# Fitting a Minibinder to a Bacterial Rho-GAP Domain-Containing Protein

The surface that the binder covers is mostly helical, with nonpolar side chains flanked by charged ones and loop segments at its edges. It belongs to a Rho-GAP domain-containing protein from bacteria, and the binder is a three-helix design of 73 residues.

Target sequence: MTGEAGAKGLITMSGKQITVTLSESTYKRLTETAHSFAITDEEVISQSMALLLPALESDLPQSEYQDLSKLPLLSDLLLWKVAHSTMDDQRQNALEQLAENQKHRPLTEAEQSELRILMHEAESIMLRKAEASRLLALRGHTVFVPS

Starting binder sequence: MEDEEEEEEQERWQRVLDFVAERLEEALEAEDEDDDGGSKSYRSSAILALIAFVHYARDPGSLSAVVEFFRWF

Predicted starting complex, target first:
């Protein structure tokens, strides 16, 4: 088999091919990036996908993975909202109270249950903030401000 | 068993924190472009707190430090 099924200016290598339509501004950024690094447009796309898409080998719960996988598709405005999100003040205060109680005595069973629930919520927020911060930095924003 | 469940929760929590640390380190590297050993030229309080946070959160007696980091971060 000759390996070529149609008229092409390029020999197609192994892998999956898809056809997409890019906005004019995205196409310009793609070609200018490729030129700047002396690599092909295909290599820019491949590296960009590898950097932005979530890792397939995640140990995280399915719901966390699903939330994280949506972040690369958000606008910068929405990513900043995620990066600045915080736990509800009342729930944060409850966490602080549980931490203070633990300094003086073992927590009760009810307190341990509440702690687990609140910590899982905090974990979810931390995961989203960290990923949003990574994406914003990769998009050229300054996320961390030196003190 | 509750003991196994508590250990499983602690392991999950620690993996979550490792994920967070990795992502924040990537973010700092993207901002810095300098590969000479991380954040020293920027003195980013987020990276220092992240390193301390990962260390403290792996220790069950560090609940206060973890909760303080949540409010700070």
């Amino acid at each position: 088999m000759t390996g070529e099924a149609g008229a092409k200016g390029l020999i197609t290598m192994s892998g999956k091919q898809i056809t997409v339509t890019l906005s004019e501004s995205t196409y310009k950024r793609l070609t200018e990036t490729a030129h700047s690094f002396a690599i092909t447009d295909e290599e820019v796309i491949s590296q960009s996908m590898a950097l932005l898409l979530p890792a397939l080998e995640s140990d995280l719960p399915q719901s966390e993975y699903q939330d994280l996988s949506k972040l690369p598709l958000l606008s910068d405005l929405l990513l900043w909202k995620v990066a600045h999100s915080t736990m509800d003040d009342q729930r944060q205060n409850a966490l602080e109270q549980l931490a203070e109680n633990q300094k003086h005595r073992p927590l009760t069973e009810a307190e341990q249950s509440e702690l687990r629930i609140l910590m899982h919520e905090a974990e979810s927020i931390m995961l989203r903030k960290a990923e949003a911060s990574r994406l914003l930095a990769l998009r050229g924003h300054t996320v961390f401000v030196p003190s | 068993m509750e003991d196994e469940e508590e250990e499983e929760e602690q392991e999950r929590w620690q993996r979550v924190l490792d994920f967070v640390a990795e992502r924040l380190e990537e973010a700092l590297e993207a901002e810095d472009e300098d590969d000479d050993g991380g954040s020293k030229s920027y003195r980013s309080s987020a990276i220092l707190a992240l390193i301390a946070f990962v260390h403290y959160a792996r220790d069950p007696g560090s609940l206060s430090a973890v909760v303080e980091f949540f409010r700070w971060f």

All structures here are computed, and every binding outcome is a prediction drawn from them rather than a measurement. Each variant carries substitutions in the binder and is compared with the incumbent, the best design so far.

## Helix 1 and the target's charged helix

Q: Would a variant with alanine in place of Trp13 and asparagine in place of Arg23 be predicted to bind less well than the starting design?

A: Yes, far less well. In the starting design, Trp13 rests on target Met119 and Glu123, while Arg23 lies against target Ala130 and Arg134 and forms a salt bridge with Glu131. The variant cannot be placed reliably on the target, and the two substitutions' effects cannot be separated. Neither is kept.

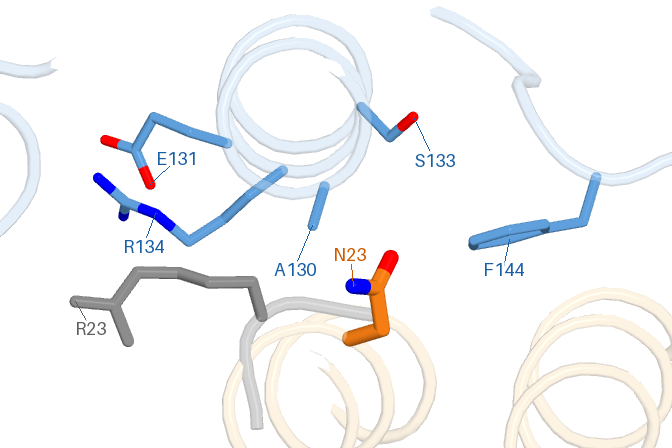
Asparagine (orange) in place of Arg23 (gray), overlaid on the earlier pose, with target Ala130, Glu131 and Arg134 in blue. Dashes in these pictures mark polar contacts in a single prediction; the discussion ignores those that don't recur across predictions.

Q: Assume aspartate is introduced in place of Arg23. Is binding predicted to drop?

A: Yes, it is predicted to drop steeply, and no dependable pose emerges. Aspartate would put a negative charge where arginine pairs with target Glu131, plausibly turning attraction into repulsion. Arg23 stays.

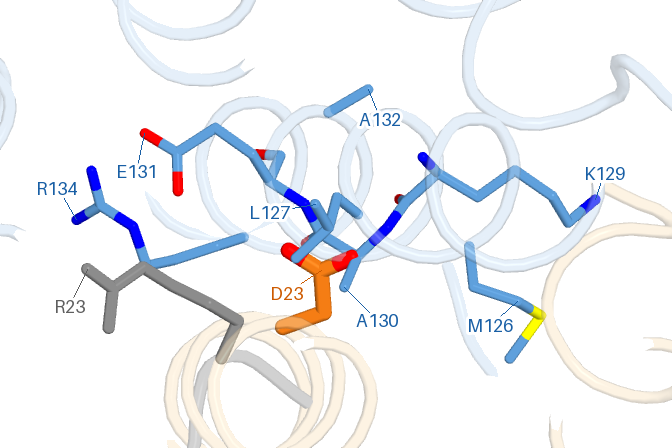
Aspartate in place of Arg23, overlaid on the earlier pose near target Ala130, Glu131 and Arg134.

Q: Give a verdict on lysine in place of Arg23: tighter, looser or the same predicted binding?

A: Much looser, with no convincing bound arrangement. Lysine keeps the positive charge, so charge alone seems insufficient. Arginine's reach and broad guanidinium group may be needed to meet target Glu131, and the starting design remains the incumbent.

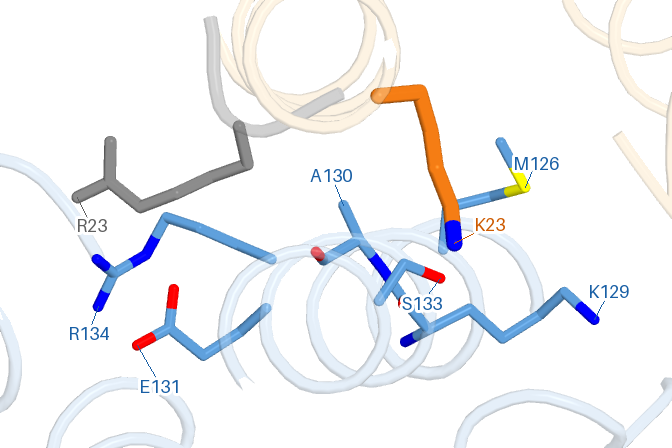
Lysine in place of Arg23, overlaid on the earlier pose beside target Ala130, Glu131 and Arg134.

Q: What is tyrosine in place of Glu26 likely to do to binding?

A: It is predicted to diminish it greatly. Glu26 lies against target Arg134 and forms a salt bridge with it. Lost charge or a poorly fitting ring could matter, but the variant's placement is too uncertain to tell. Glu26 is retained.

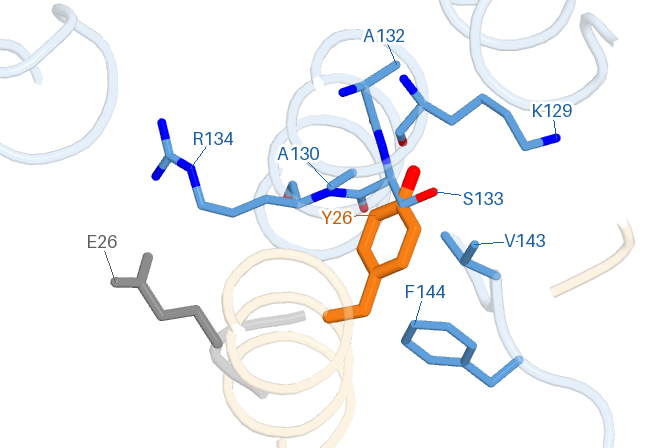
Tyrosine in place of Glu26, overlaid on the earlier pose near target Ser133, Arg134 and Phe144.

## Contacts with the target's loops

Q: Assess whether asparagine in place of Ala46 damages predicted binding.

A: It doesn't; predicted binding improves, and this variant becomes the incumbent. Ala46, on helix 2, sits against target Phe144, whereas asparagine only grazes target Phe144, Val145 and Pro146. Elsewhere, a backbone hydrogen bond forms between binder Phe73 and target Lys129, and one between binder Val67 and target Gln92 disappears. This exchange does not clearly explain the gain.

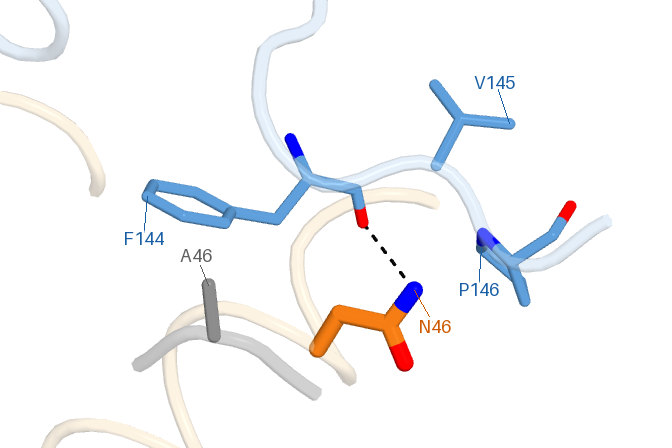
Asparagine in place of Ala46 beside target Phe144, Val145 and Pro146, with the old binder overlaid on the new pose.

Q: Would a variant with asparagine in place of Arg15 be expected to bind less well than the incumbent?

A: Yes, less well. Arg15, on helix 1, leans on target Asp59, and asparagine makes a hydrogen bond to that residue instead. A long, positive side chain may suit this acidic spot better than a short, neutral one. Arg15 stays.

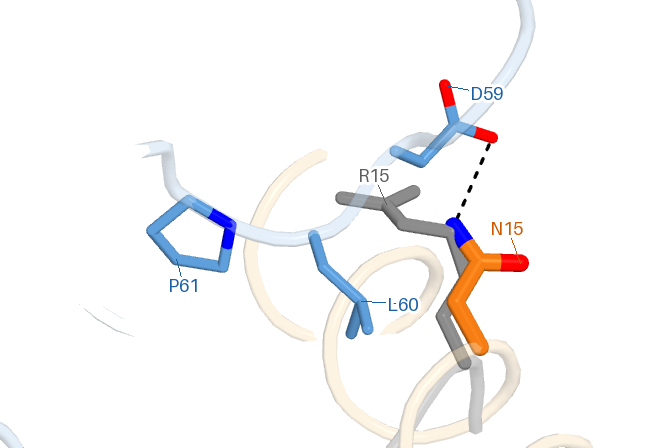
Asparagine in place of Arg15, with target Asp59, Leu60 and Pro61.

Q: Assume valine is introduced in place of Ala27 and leucine in place of Glu31. Is binding predicted to drop?

A: No, it is predicted to rise, and both substitutions are carried forward. Ala27, late in helix 1, only brushes the target, while valine nestles against target Ala137, Val143 and Phe144. In the following loop, leucine gives up Glu31's hydrogen bond to the backbone of target Val143 and scarcely reaches Thr142. Better nonpolar filling is a plausible explanation, although neither substitution is tested alone.

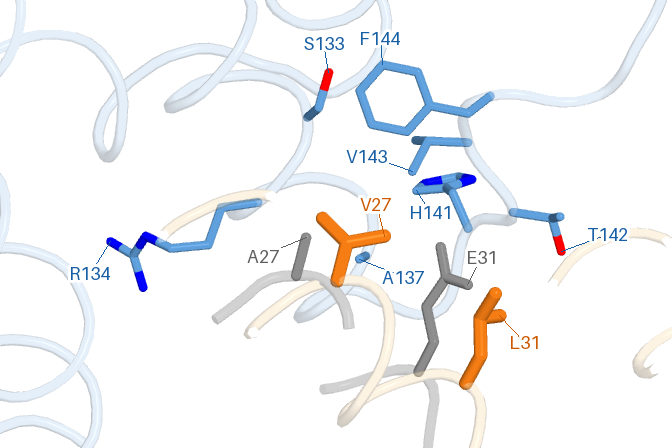
Valine in place of Ala27 and leucine in place of Glu31, with target Ala137, Thr142, Val143 and Phe144.

## Helix 2 and the binder's C-terminus

Q: Give a verdict on asparagine in place of both Arg43 and Phe73: tighter, looser or the same predicted binding?

A: Looser, so neither is kept. Arg43, on helix 2, rests against target Thr142 and Val145, which asparagine hardly reaches. The terminal Phe73 fits among target Met126, Lys129, Ala130 and Phe144, while its replacement meets target His84 instead. Either loss of packing could contribute.

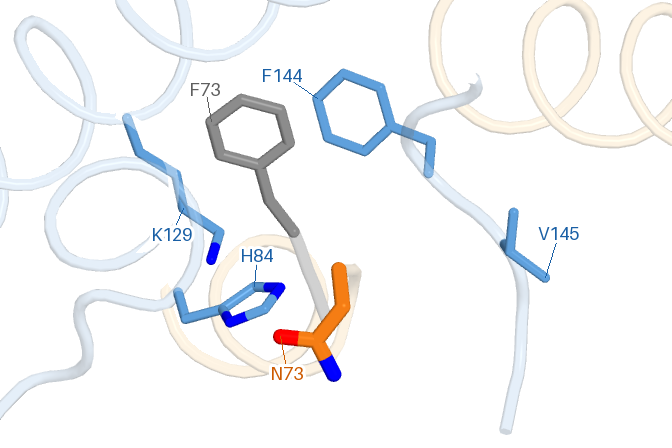
Asparagine in place of Phe73 with target His84, Lys129 and Phe144, the old binder overlaid on the new pose.

Q: What is methionine in place of Phe73 likely to do to binding?

A: It is predicted to diminish it. Met73 makes a backbone hydrogen bond with target Lys129 but does not reproduce the ring's packing against target Met126, Ala130 and Phe144. Since methionine is also nonpolar, the site seems to favor the flat aromatic shape. Phe73 stays.

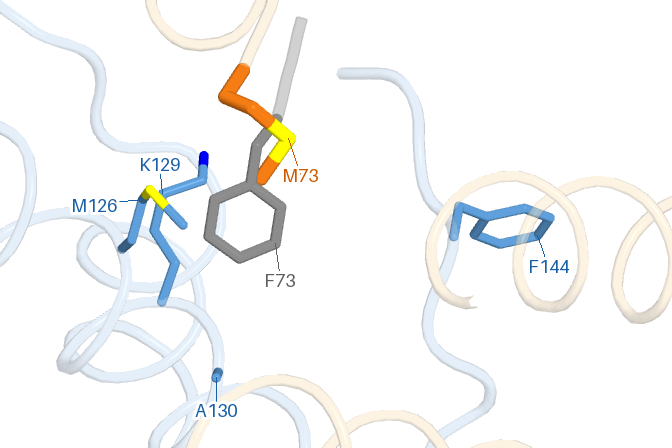
Methionine in place of Phe73, with target Met126, Lys129, Ala130 and Phe144.

## Along helix 1 and its neighbors

Q: Assess whether aspartate in place of Ala21, with alanine in place of Glu33, damages predicted binding.

A: It does; predicted binding suffers badly, and the pair is dropped. Neither Ala21 in helix 1 nor Glu33 in the loop touches the target consistently, so contacts do not explain why the variant lacks a reliable pose. One possibility is that the substitutions disturb the binder's own fold.

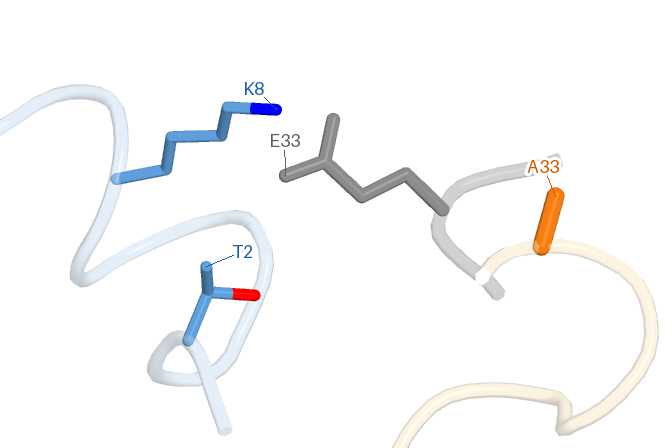
Alanine in place of Glu33, overlaid on the earlier pose, with target Thr2 and Lys8.

Q: Would a variant with glutamine in place of Leu17 and methionine in place of Glu26 be predicted to bind less well than the incumbent?

A: Yes, far less well. Glutamine loses Leu17's faint contact with target Met126. Methionine still lies against target Arg134 but cannot form the salt bridge, and binder Asn46 loses a hydrogen bond to the backbone of target Phe144. Lost charge pairing and added polarity at position 17 could each play a part. The incumbent stands.

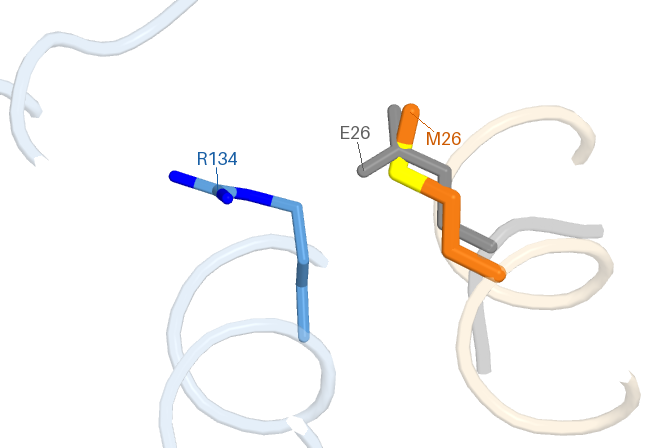
Methionine in place of Glu26, beside target Arg134.

Q: Assume methionine is introduced in place of Glu9 and alanine in place of Arg43. Is binding predicted to drop?

A: No, it is predicted to rise, giving a new incumbent. Position 9, early in helix 1, trades a salt bridge with target Arg116 for nonpolar contact with target Leu115. Alanine only skims the target loop where Arg43 meets Thr142 and Val145, and binder Val27 gains contact with target Arg134. The benefit may come from new packing, reduced crowding at the loop, or both.

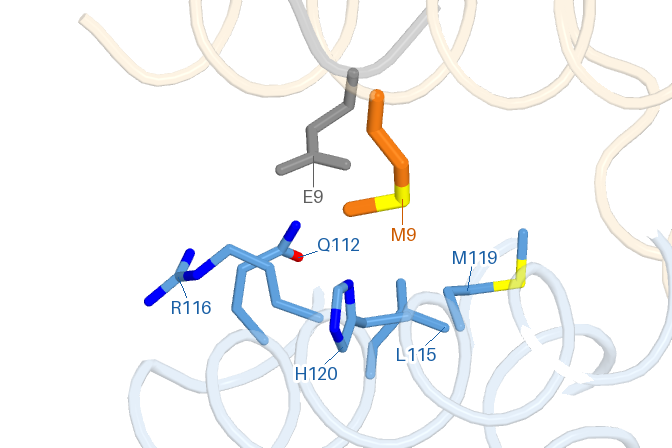
Methionine in place of Glu9, with target Leu115, Arg116 and Met119.

Q: Give a verdict on phenylalanine in place of Val27 and isoleucine in place of Ala30: tighter, looser or the same predicted binding?

A: Looser, and neither is adopted. Phenylalanine meets the same target residues as valine: Ser133, Arg134, Ala137, Val143 and Phe144. Isoleucine, like alanine, just brushes target Ala137. The contacts leave the decline unexplained, though the added bulk may fit awkwardly.

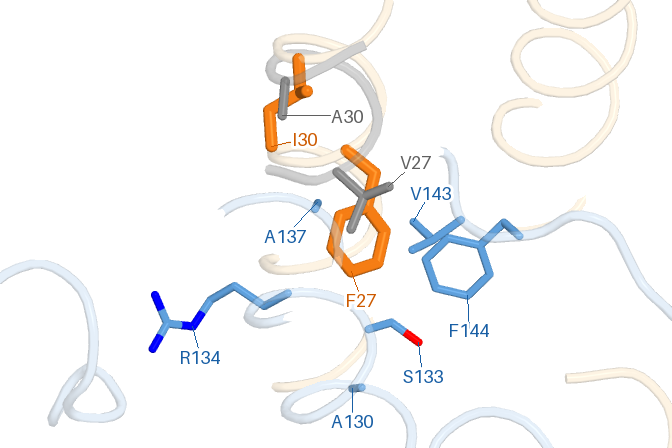
Phenylalanine in place of Val27 and isoleucine in place of Ala30, with target Arg134, Ala137, Val143 and Phe144.

Q: What are tryptophan in place of Glu26 and glycine in place of Leu31 likely to do to binding?

A: Little or nothing, by prediction, so the incumbent stays. Tryptophan loses the salt bridge with target Arg134 but still lies against it and also reaches target Leu138. Glycine gives up Leu31's contact with target Thr142. The broad ring may offset these losses, suggesting that a negative charge at position 26 is not indispensable.

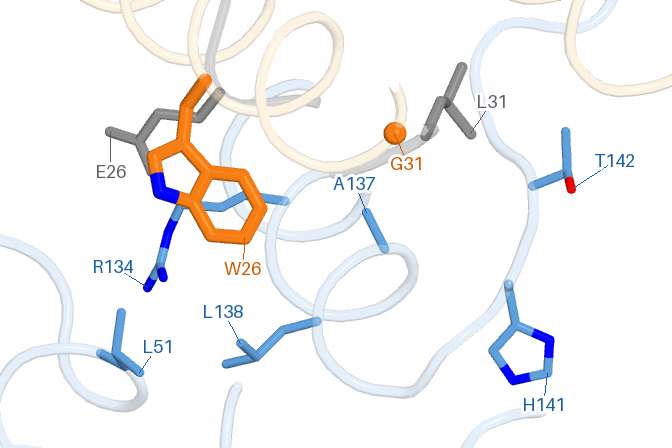
Tryptophan in place of Glu26 and glycine in place of Leu31, with target Arg134, Leu138 and Thr142.

## Across the three binder helices

Q: Assess whether glutamate in place of Tyr42, with lysine in place of Pro60, damages predicted binding.

A: It doesn't; predicted binding improves, and both helix 2 substitutions join the incumbent. Glutamate rests against target Pro146 as tyrosine does, and position 60 has no lasting target contact before or after. The contacts offer no explanation for the gain.

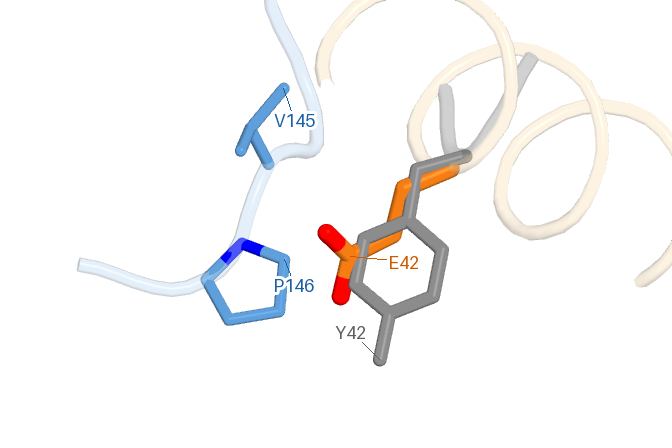
Glutamate in place of Tyr42, with target Val145 and Pro146.

Q: What would you expect lysine in place of Glu2 and glutamine in place of Arg71 to do to binding strength, if anything?

A: Probably nothing; predicted binding stays about level, and neither is kept. Position 2 makes no steady target contact in either form. Arg71, on helix 3, forms salt bridges with target Asp89 and Glu96 and a hydrogen bond with Asn93, whereas glutamine merely grazes target Gln92 and Glu96. Those polar links may add little, or new packing of binder Val16 and Phe69 against target Met126 may compensate.

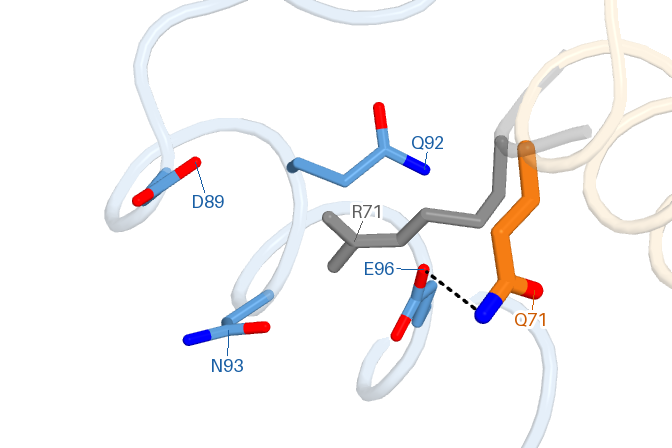
Glutamine in place of Arg71, with target Asp89, Gln92, Asn93 and Glu96.

Q: Would a variant with glycine in place of Val20 and asparagine in place of Val27 be expected to bind less well than the incumbent?

A: Yes, far less well, with no trustworthy pose. Val20 covers target Met126 and Ala130, and Val27 fills the space by target Ala137, Val143 and Phe144. Glycine removes a side chain and tends to loosen helices, while asparagine brings polarity to a largely nonpolar site. Either could be responsible, and both valines stay.

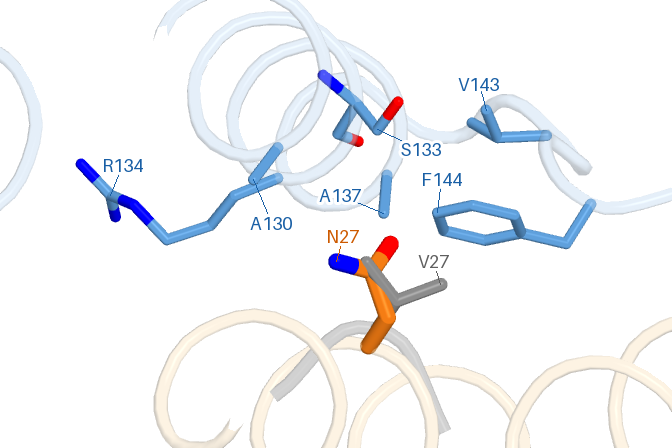
Asparagine in place of Val27, with target Ala137, Val143 and Phe144.

Q: Assume asparagine is introduced in place of Arg23 and lysine in place of Phe70. Is binding predicted to drop?

A: Yes, it is predicted to drop sharply, and the incumbent stands. Arg23 pairs with target Glu131, and Phe70, on helix 3, covers target Met119, Ala122, Glu123 and Met126. The variant has no credible placement. Lysine may suit that mostly nonpolar patch poorly, but other substitutions at Arg23 cause large predicted losses by themselves, so its share is unknown.

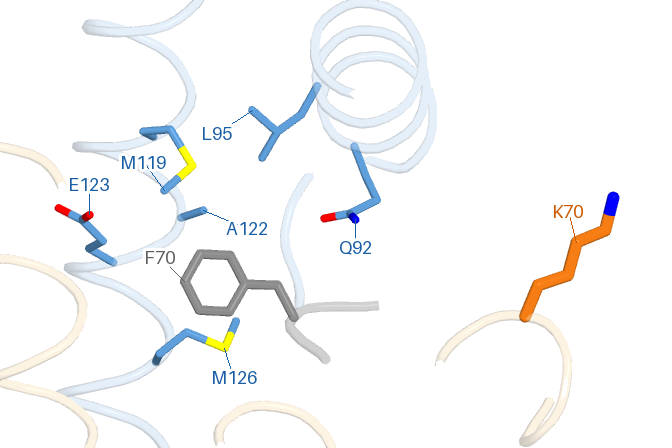
Lysine in place of Phe70, overlaid on the earlier pose near target Met119, Ala122, Glu123 and Met126.

## The whole interface

The best design overall has methionine in place of Glu9, valine in place of Ala27, leucine in place of Glu31, glutamate in place of Tyr42, alanine in place of Arg43, asparagine in place of Ala46 and lysine in place of Pro60. It is predicted to bind far better than the starting design, and its interface is modelled with confidence.

Final binder sequence: MEDEEEEEMQERWQRVLDFVAERLEEVLEALDEDDDGGSKSEASSNILALIAFVHYARDKGSLSAVVEFFRWF

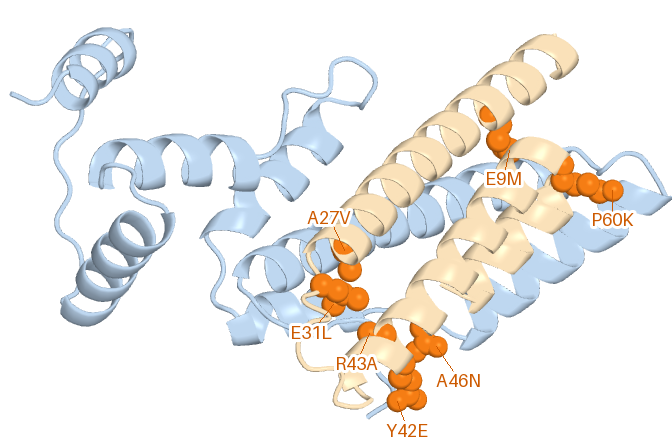
The final complex, with the target pale blue, the binder pale orange and side chains that differ from the start as orange spheres.

Along binder helix 1, the predictions favor arginine at position 23, facing target Glu131, and at position 15, facing target Asp59. Glutamate at position 26 suits target Arg134, although tryptophan is tolerated in one paired variant.

They also favor nonpolar side chains of fitting shape. Binder Phe73 is preferred to methionine beside target Met126 and Phe144. Evidence from paired substitutions supports compact valines at binder positions 20 and 27, and methionine at 9 together with alanine at 43. Binder Phe70 covers the patch around target Met119, though its contribution is not isolated. At the target's terminal loop, asparagine is favored at binder position 46, where it ends up hydrogen-bonded to the backbone of target Phe144.

The predictions argue against replacing binder Arg23, even with lysine, removing the ring at 73, or putting tyrosine at 26. Less certainly, since these substitutions come in pairs, they disfavor glycine at 20, bulky or polar residues at 27, and added polarity at 17 or 21.